Swapping side chains on a minibinder for BarA

The surface this binder covers lies on the response regulatory domain of BarA, a signal transduction histidine kinase from Escherichia coli. It consists mostly of one helix face, where alanines and leucines sit among charged side chains, together with neighboring loops and the start of another helix.

The target sequence: TVMAVDDNPANLKLIGALLEDMVQHVELCDSGHQAVERAKQMPFDLILMDIQMPDMDGIRACELIHQLPHQQQTPVIAVTAHAMAGQKEKLLGAGMSDYLAKPIEEERLHNLLLRYK

The starting 88-residue minibinder: SRAALRLEIATLHNLLRVLLRKLRERFPPREAARPIRYLARGFRVIEEYEREGGIDRAVIEYVDEQWEKAHVEYRKLMRRKRRRERGQ

The binder lays helix 1 along this surface, from Leu7 beside the target's Lys102 and Pro103 to Arg26 beside the target's Asp21, while helix 3 meets the target's Lys13. Each variant is built on the best design so far, the incumbent, and compared with it. All structures and binding effects here come from computation, not measurement.

The predicted outcome of E8M, L12F, L15I and R26M for engagement of the target is a large loss. In the incumbent, Glu8 grazes the target's Asn8, Leu12 rests on its Ala10, Leu15 lies against its Lys13 and Leu14, and Arg26 forms a salt bridge with its Asp21. Methionine cannot keep that charge pair, and both leucine sites change shape. The variant has no reliable pose, so its new contacts are unknown.

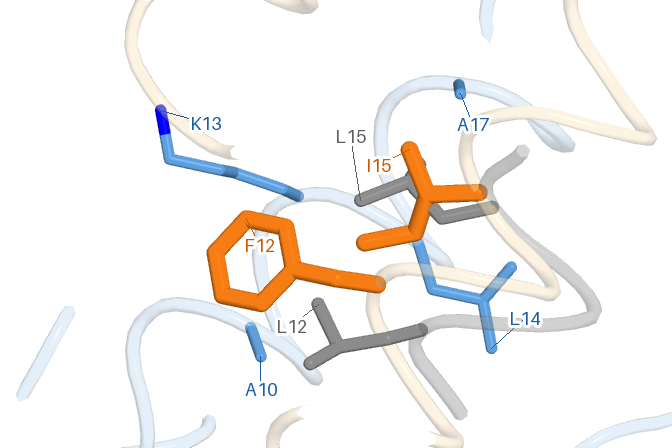
L15I and L12F near the target's Ala10, Lys13 and Leu14, with old side chains gray, new ones orange and target residues blue. Only one of the repeated predictions is pictured each time, with dashes for its possible hydrogen bonds; only those that persist from model to model count as bonds in the text.

Under L12F, N14I, K22H and R26Y, the predicted affinity moves downward. The binder's Lys22 normally bridges to the target's Glu20 and Asp21 and hydrogen bonds to the backbone of its Ala17. Histidine is shorter and mostly neutral, and tyrosine at 26 is uncharged, so poorer pairing with these acids is plausible. Without a dependable pose, the other swaps remain suspects too.

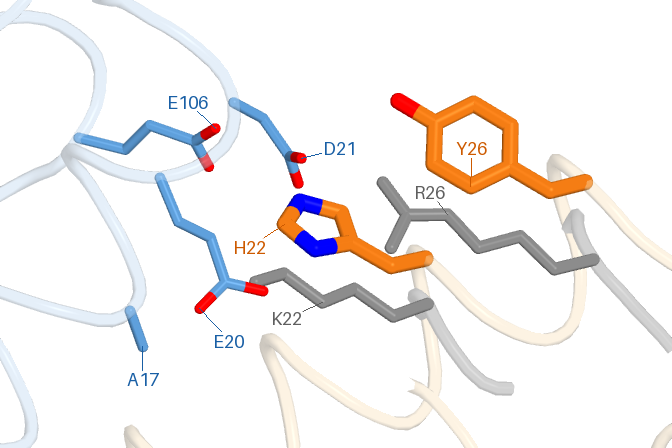
K22H and R26Y with the target's Ala17, Glu20, Asp21 and Glu106.

For L15I with E68L, the affinity forecast is sharply down, and the binder's placement becomes uncertain. Both original residues touch the target's Lys13, Leu15 through nonpolar contact and Glu68 through a salt bridge. Isoleucine branches closer to the backbone than leucine, and leucine at 68 has no charge, so the pair may undermine the hold on that lysine from both helices.

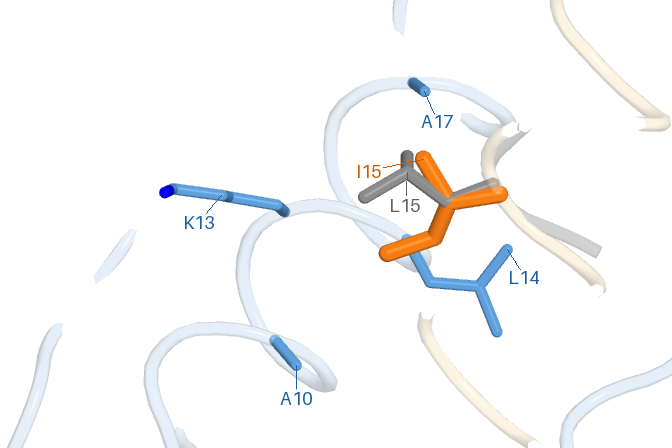
L15I with the target's Ala10, Lys13, Leu14 and Ala17.

The modelled result of K22H, R26M, D64Q and W67V is a large loss. Besides removing positive charges that face the target's Glu20 and Asp21, this variant neutralizes Asp64, which pairs with the target's Lys13, and shrinks Trp67, which leans on the same lysine. No trustworthy pose emerges, and damage to either region could be responsible.

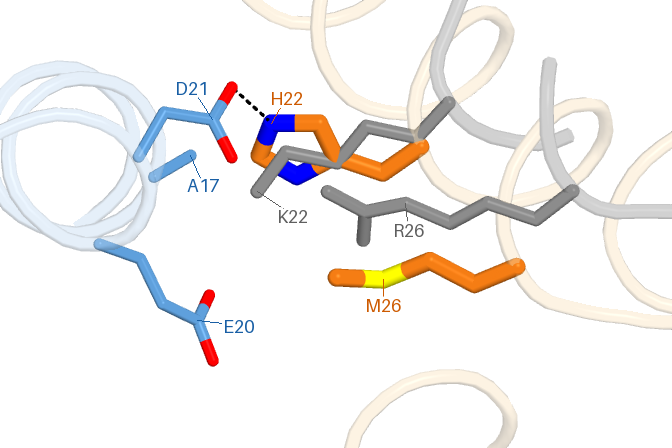
K22H and R26M with the target's Ala17, Glu20 and Asp21.

With L7V and L15S, expected affinity falls steeply. The binder's Leu7 covers the target's Lys102 and Pro103, and its Leu15 covers the target's Lys13 and Leu14. Valine has less reach, and serine is small and polar. The complex is too uncertain to inspect, but lost nonpolar contact is a reasonable guess.

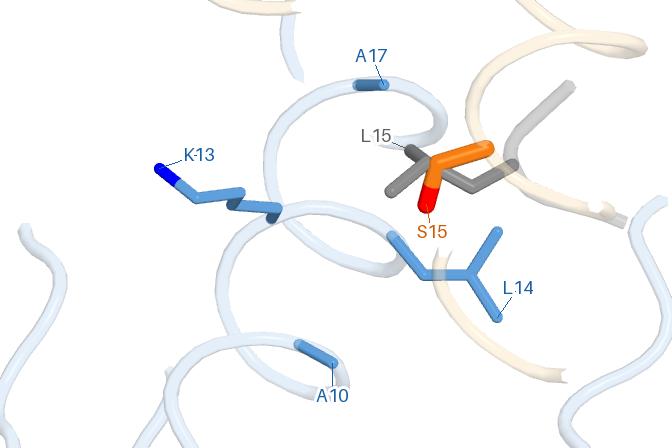
L15S with the target's Ala10, Lys13, Leu14 and Ala17.

The prediction for A10G, N14S, R26K and Y74F points down, again with no settled pose. The binder's Ala10 and Tyr74 only brush the target, at Pro103 and Glu20 respectively, while Asn14 touches the target's Leu14. Glycine tends to loosen a helix and serine offers less surface. Lysine preserves the charge at 26, but in this company we cannot tell whether it can stand in for arginine.

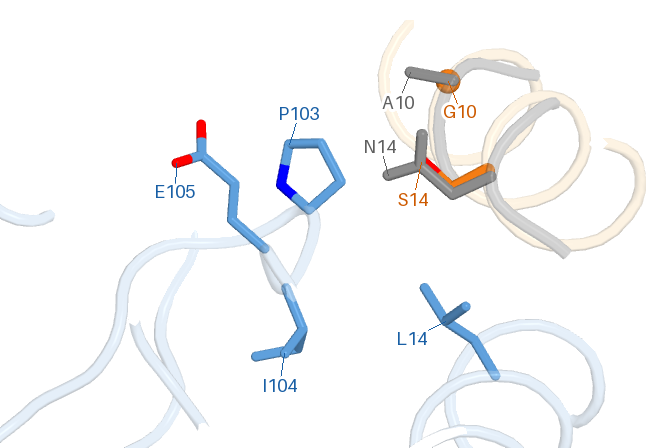
N14S and A10G with the target's Leu14, Pro103, Ile104 and Glu105.

The computed effect of R17K and E73L on engagement is an improvement. Neither position makes lasting contact with the target, before or after. Elsewhere, the binder's Val18 gains a contact with the target's Leu18, which may reflect a small shift in how helix 1 sits, though neither swap can be singled out. Both are carried into the new incumbent.

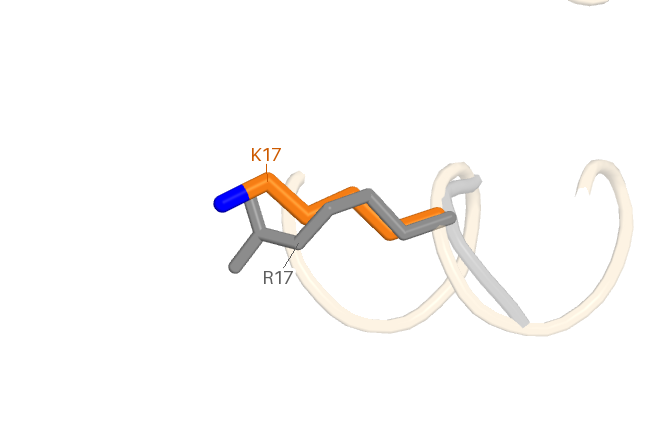
R17K, with no target residue near enough to draw.

Under L7K, E8D, L12A and E68F, predicted affinity drops a long way. Position 7 now brings a positive charge to a site beside the target's Lys102, Glu8 and Leu12 are shortened near the target's Ala10, and phenylalanine cannot replace Glu68's salt bridge to the target's Lys13. Any of these might hurt, and the pose is too doubtful to separate them.

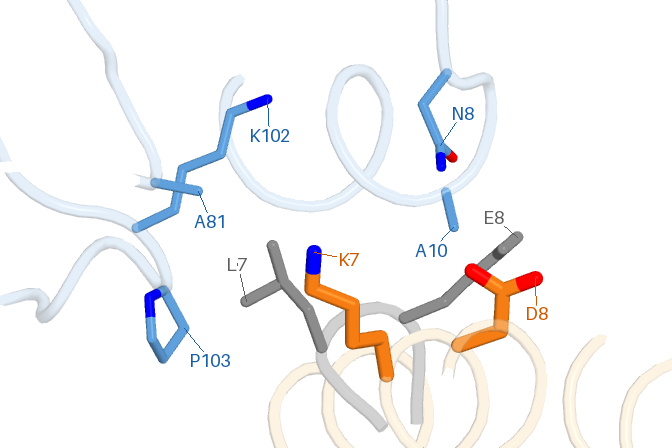
L7K and E8D with the target's Asn8, Ala10, Lys102 and Pro103.

For R26Y with I55L, the affinity forecast is far lower. Arg26 pairs with the target's Asp21, whereas Tyr26 finds no stable partner. Position 55, in a binder loop, stays out of the interface either way. The missing salt bridge is the likelier explanation, although an indirect effect of the loop swap is possible.

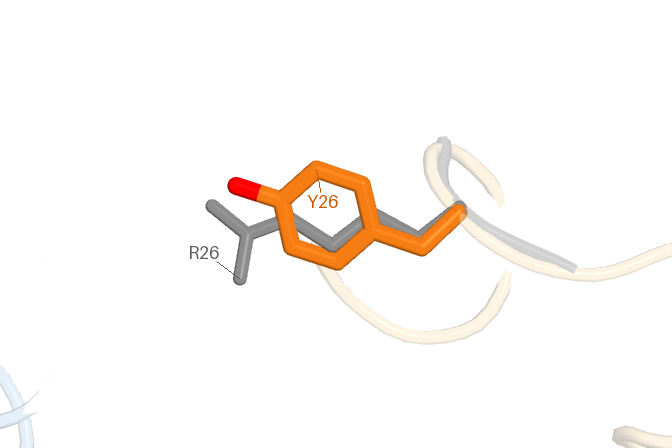
R26Y, with the old binder laid onto the new pose and no target residue near enough to draw.

The predicted outcome of N14L with R26Y is a loss. Leucine at binder position 14 keeps asparagine's contact with the target's Leu14 and also reaches its Pro103. Tyr26 this time hydrogen bonds to the target's Asp21. A neutral hydroxyl is probably a poor substitute for arginine's charge, and the wider contact at 14 apparently does not make up for it.

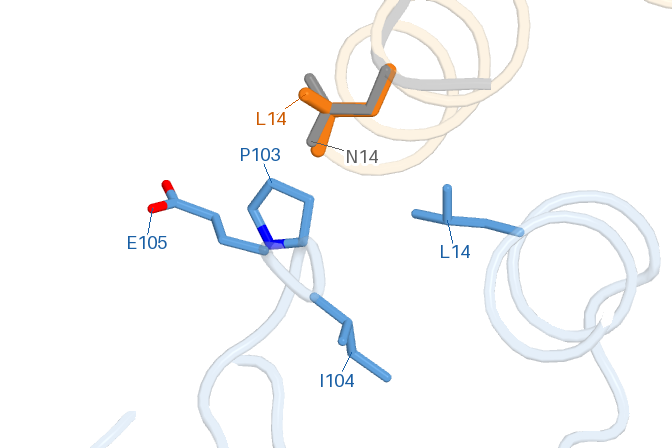
N14L with the target's Leu14, Pro103, Ile104 and Glu105.

Under N14R and R26Y, modelled affinity moves far downward, and no reliable pose remains. Arg26's salt bridge is given up again, but now a long, charged side chain replaces Asn14 beside the target's Leu14. The previous variant differs only at 14 and fares less badly, suggesting that this nonpolar spot suits leucine better than arginine.

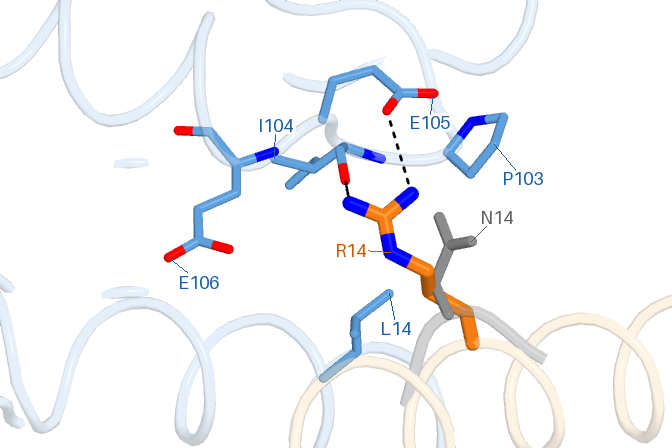
N14R with the target's Leu14, Pro103, Ile104 and Glu106.

The affinity call for E8M, V18T, K22D and R26Q is a steep predicted decline. Threonine brings a hydroxyl to the place where Val18 meets the target's Leu18. Aspartate reverses the charge facing the target's Glu20 and Asp21, and glutamine removes the positive charge at 26. Repulsion between acids seems likely, though there is no usable pose to check.

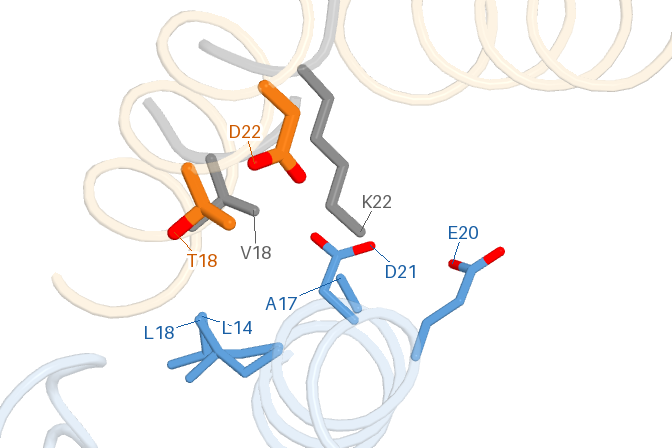
K22D and V18T with the target's Ala17, Leu18, Glu20 and Asp21.

The computed result of L12I with E68H is a large loss. Ile12 still sits against the target's Ala10, as leucine does, but His68 loses glutamate's salt bridge to the target's Lys13 and makes no lasting contact in its place. That points toward position 68, without clearing the change of shape at 12.

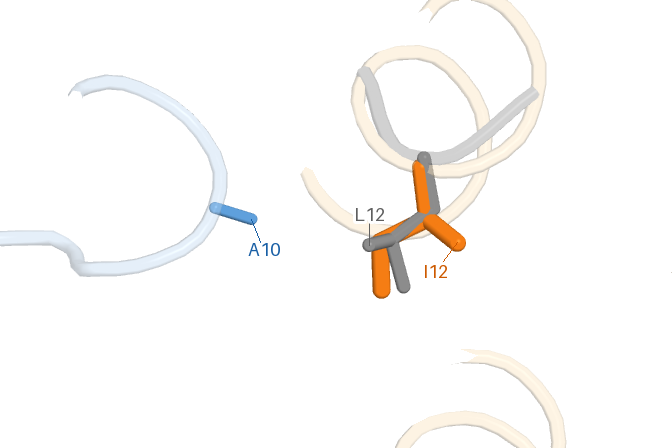
L12I with the target's Ala10.

With L12K, R21Q, R26L and Y74K, expected affinity goes sharply down. The binder gives up the charges that pair Arg21 with the target's Glu106 and Arg26 with its Asp21. It also puts lysines at the nonpolar contact with the target's Ala10 and at the edge near its Glu20. The pose is unresolved, so lost charge pairing is just one candidate cause.

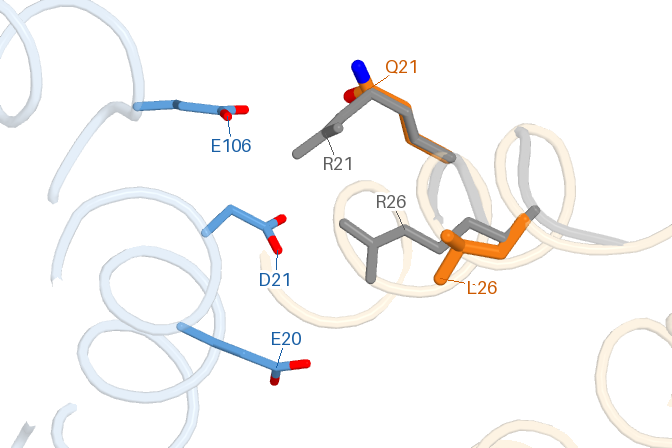
R26L and R21Q with the target's Glu20, Asp21 and Glu106, the variant laid onto the earlier design's pose.

For R2Q, N14L, V59L and L77A, the affinity forecast is up. Positions 2, 59 and 77 have no persistent target contact in either design. Leucine at 14 again spans the target's Leu14 and Pro103, where asparagine touches only the leucine, and this time Arg26 is retained. Extra nonpolar contact is a plausible source of the gain, though the other swaps may contribute. All four join the incumbent.

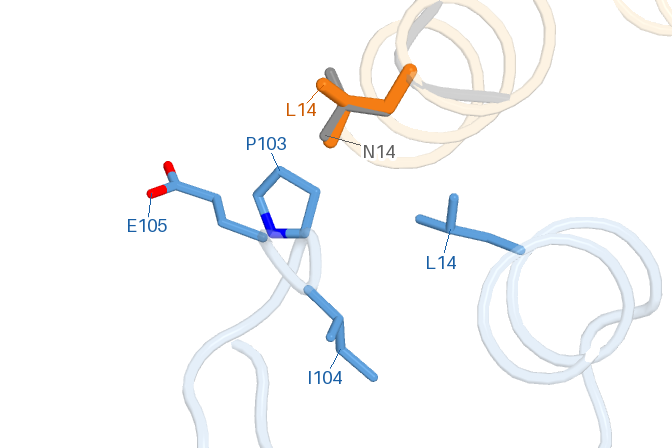
N14L with the target's Leu14, Pro103, Ile104 and Glu105.

The modelled outcome of D64P with E68I is a loss. Both original acids form salt bridges with the target's Lys13. Pro64 loses touch with it and may distort helix 3, while Ile68 keeps only a nonpolar contact. Simply touching this lysine appears to be less useful than matching its charge.

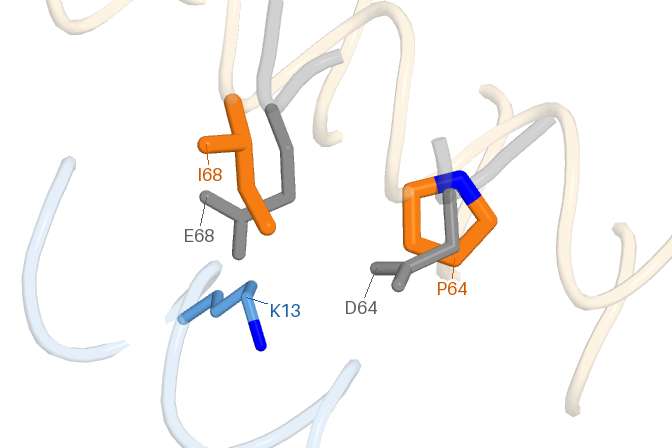
E68I and D64P with the target's Lys13.

Under Y62R and H71N, predicted affinity moves upward. Both positions belong to the binder's helix 3, and neither the old nor the new side chains engage the target consistently, so the contacts do not explain the gain. Both swaps are kept in the incumbent.

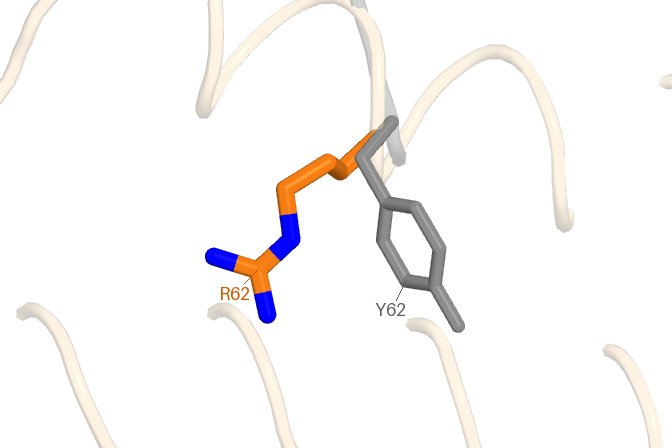
Y62R, with no target residue near enough to draw.

The prediction for A10G, L15E, V18I and E68A is sharply down, with no credible pose. Glutamate at 15 might seem a partner for the target's Lys13, but it also puts a charge where leucine covers the target's Leu14. Meanwhile Ala68 abandons the existing salt bridge to that lysine, Ile18 adds bulk by the target's Leu18, and glycine may weaken helix 1. Their separate effects are unknown.

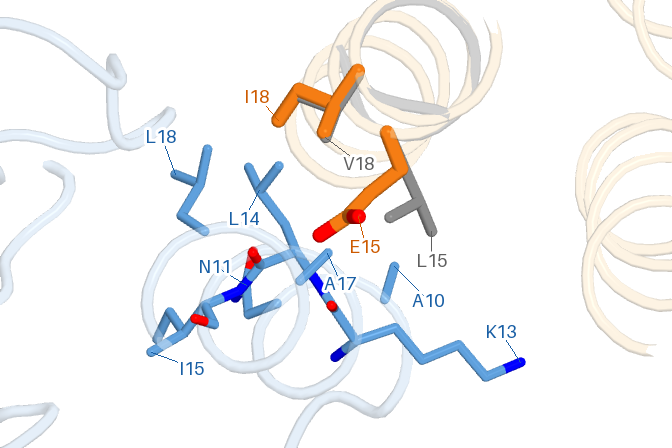
L15E and V18I with the target's Lys13, Leu14, Ala17 and Leu18, the variant laid onto the earlier design's pose.

The predicted outcome of E8I, L15F, E68D and R75E is a large loss. In the current incumbent, Glu8 hydrogen bonds to the target's Asn8 and Arg75 bridges to its Glu20. Isoleucine cannot make that bond, and glutamate at 75 would face another acid. Phenylalanine may crowd the Leu15 site, and Asp68 has less reach toward the target's Lys13. With no firm pose, these remain inferences.

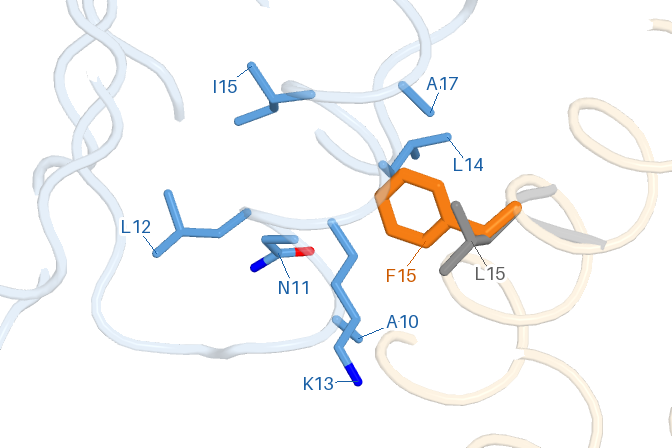
L15F with the target's Ala10, Lys13, Leu14 and Ala17, the variant laid onto the earlier design's pose.

The best design overall carries R2Q, N14L, R17K, V59L, Y62R, H71N, E73L and L77A. It is predicted to bind far better than the start, with a confidently modelled interface.

Its sequence: SQAALRLEIATLHLLLKVLLRKLRERFPPREAARPIRYLARGFRVIEEYEREGGIDRALIERVDEQWEKANVLYRKAMRRKRRRERGQ

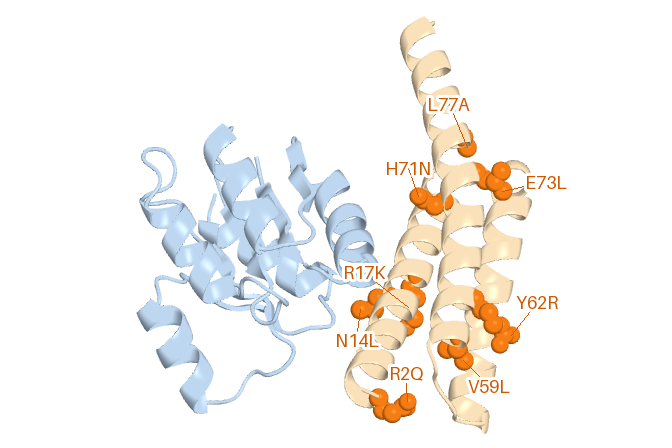
The whole final complex, with the target pale blue, the binder pale orange and side chains that differ from the start as orange spheres.

The predictions favor a nonpolar strip along the binder's helix 1. Leu7 meets the target's Lys102 and Pro103, Leu12 its Ala10, Leu15 its Lys13 and Leu14, and Val18 its Leu18. Leucine at 14 extends the strip across the target's Leu14 and Pro103, and is the only retained swap that directly touches the target. Thr11 and Glu8 add hydrogen bonds to the target's Asn11 and Asn8, respectively.

Around that strip, the predictions favor matched charges: the binder's Arg21 for the target's Glu106, Lys22 and Arg26 for its Asp21, and Lys22 and Arg75 for its Glu20. The target's Lys13 is served by the acids Asp64 and Glu68, with Trp67 alongside.

They disfavor removing or reversing those charges, or putting charged residues into the strip. Every variant that alters Leu12, Leu15, Lys22, Arg26 or Glu68 is predicted to do worse, though always with other swaps present, so no single penalty is established. The designs the predictions favor keep these contacts, add nonpolar reach at 14 and make their other changes away from the interface.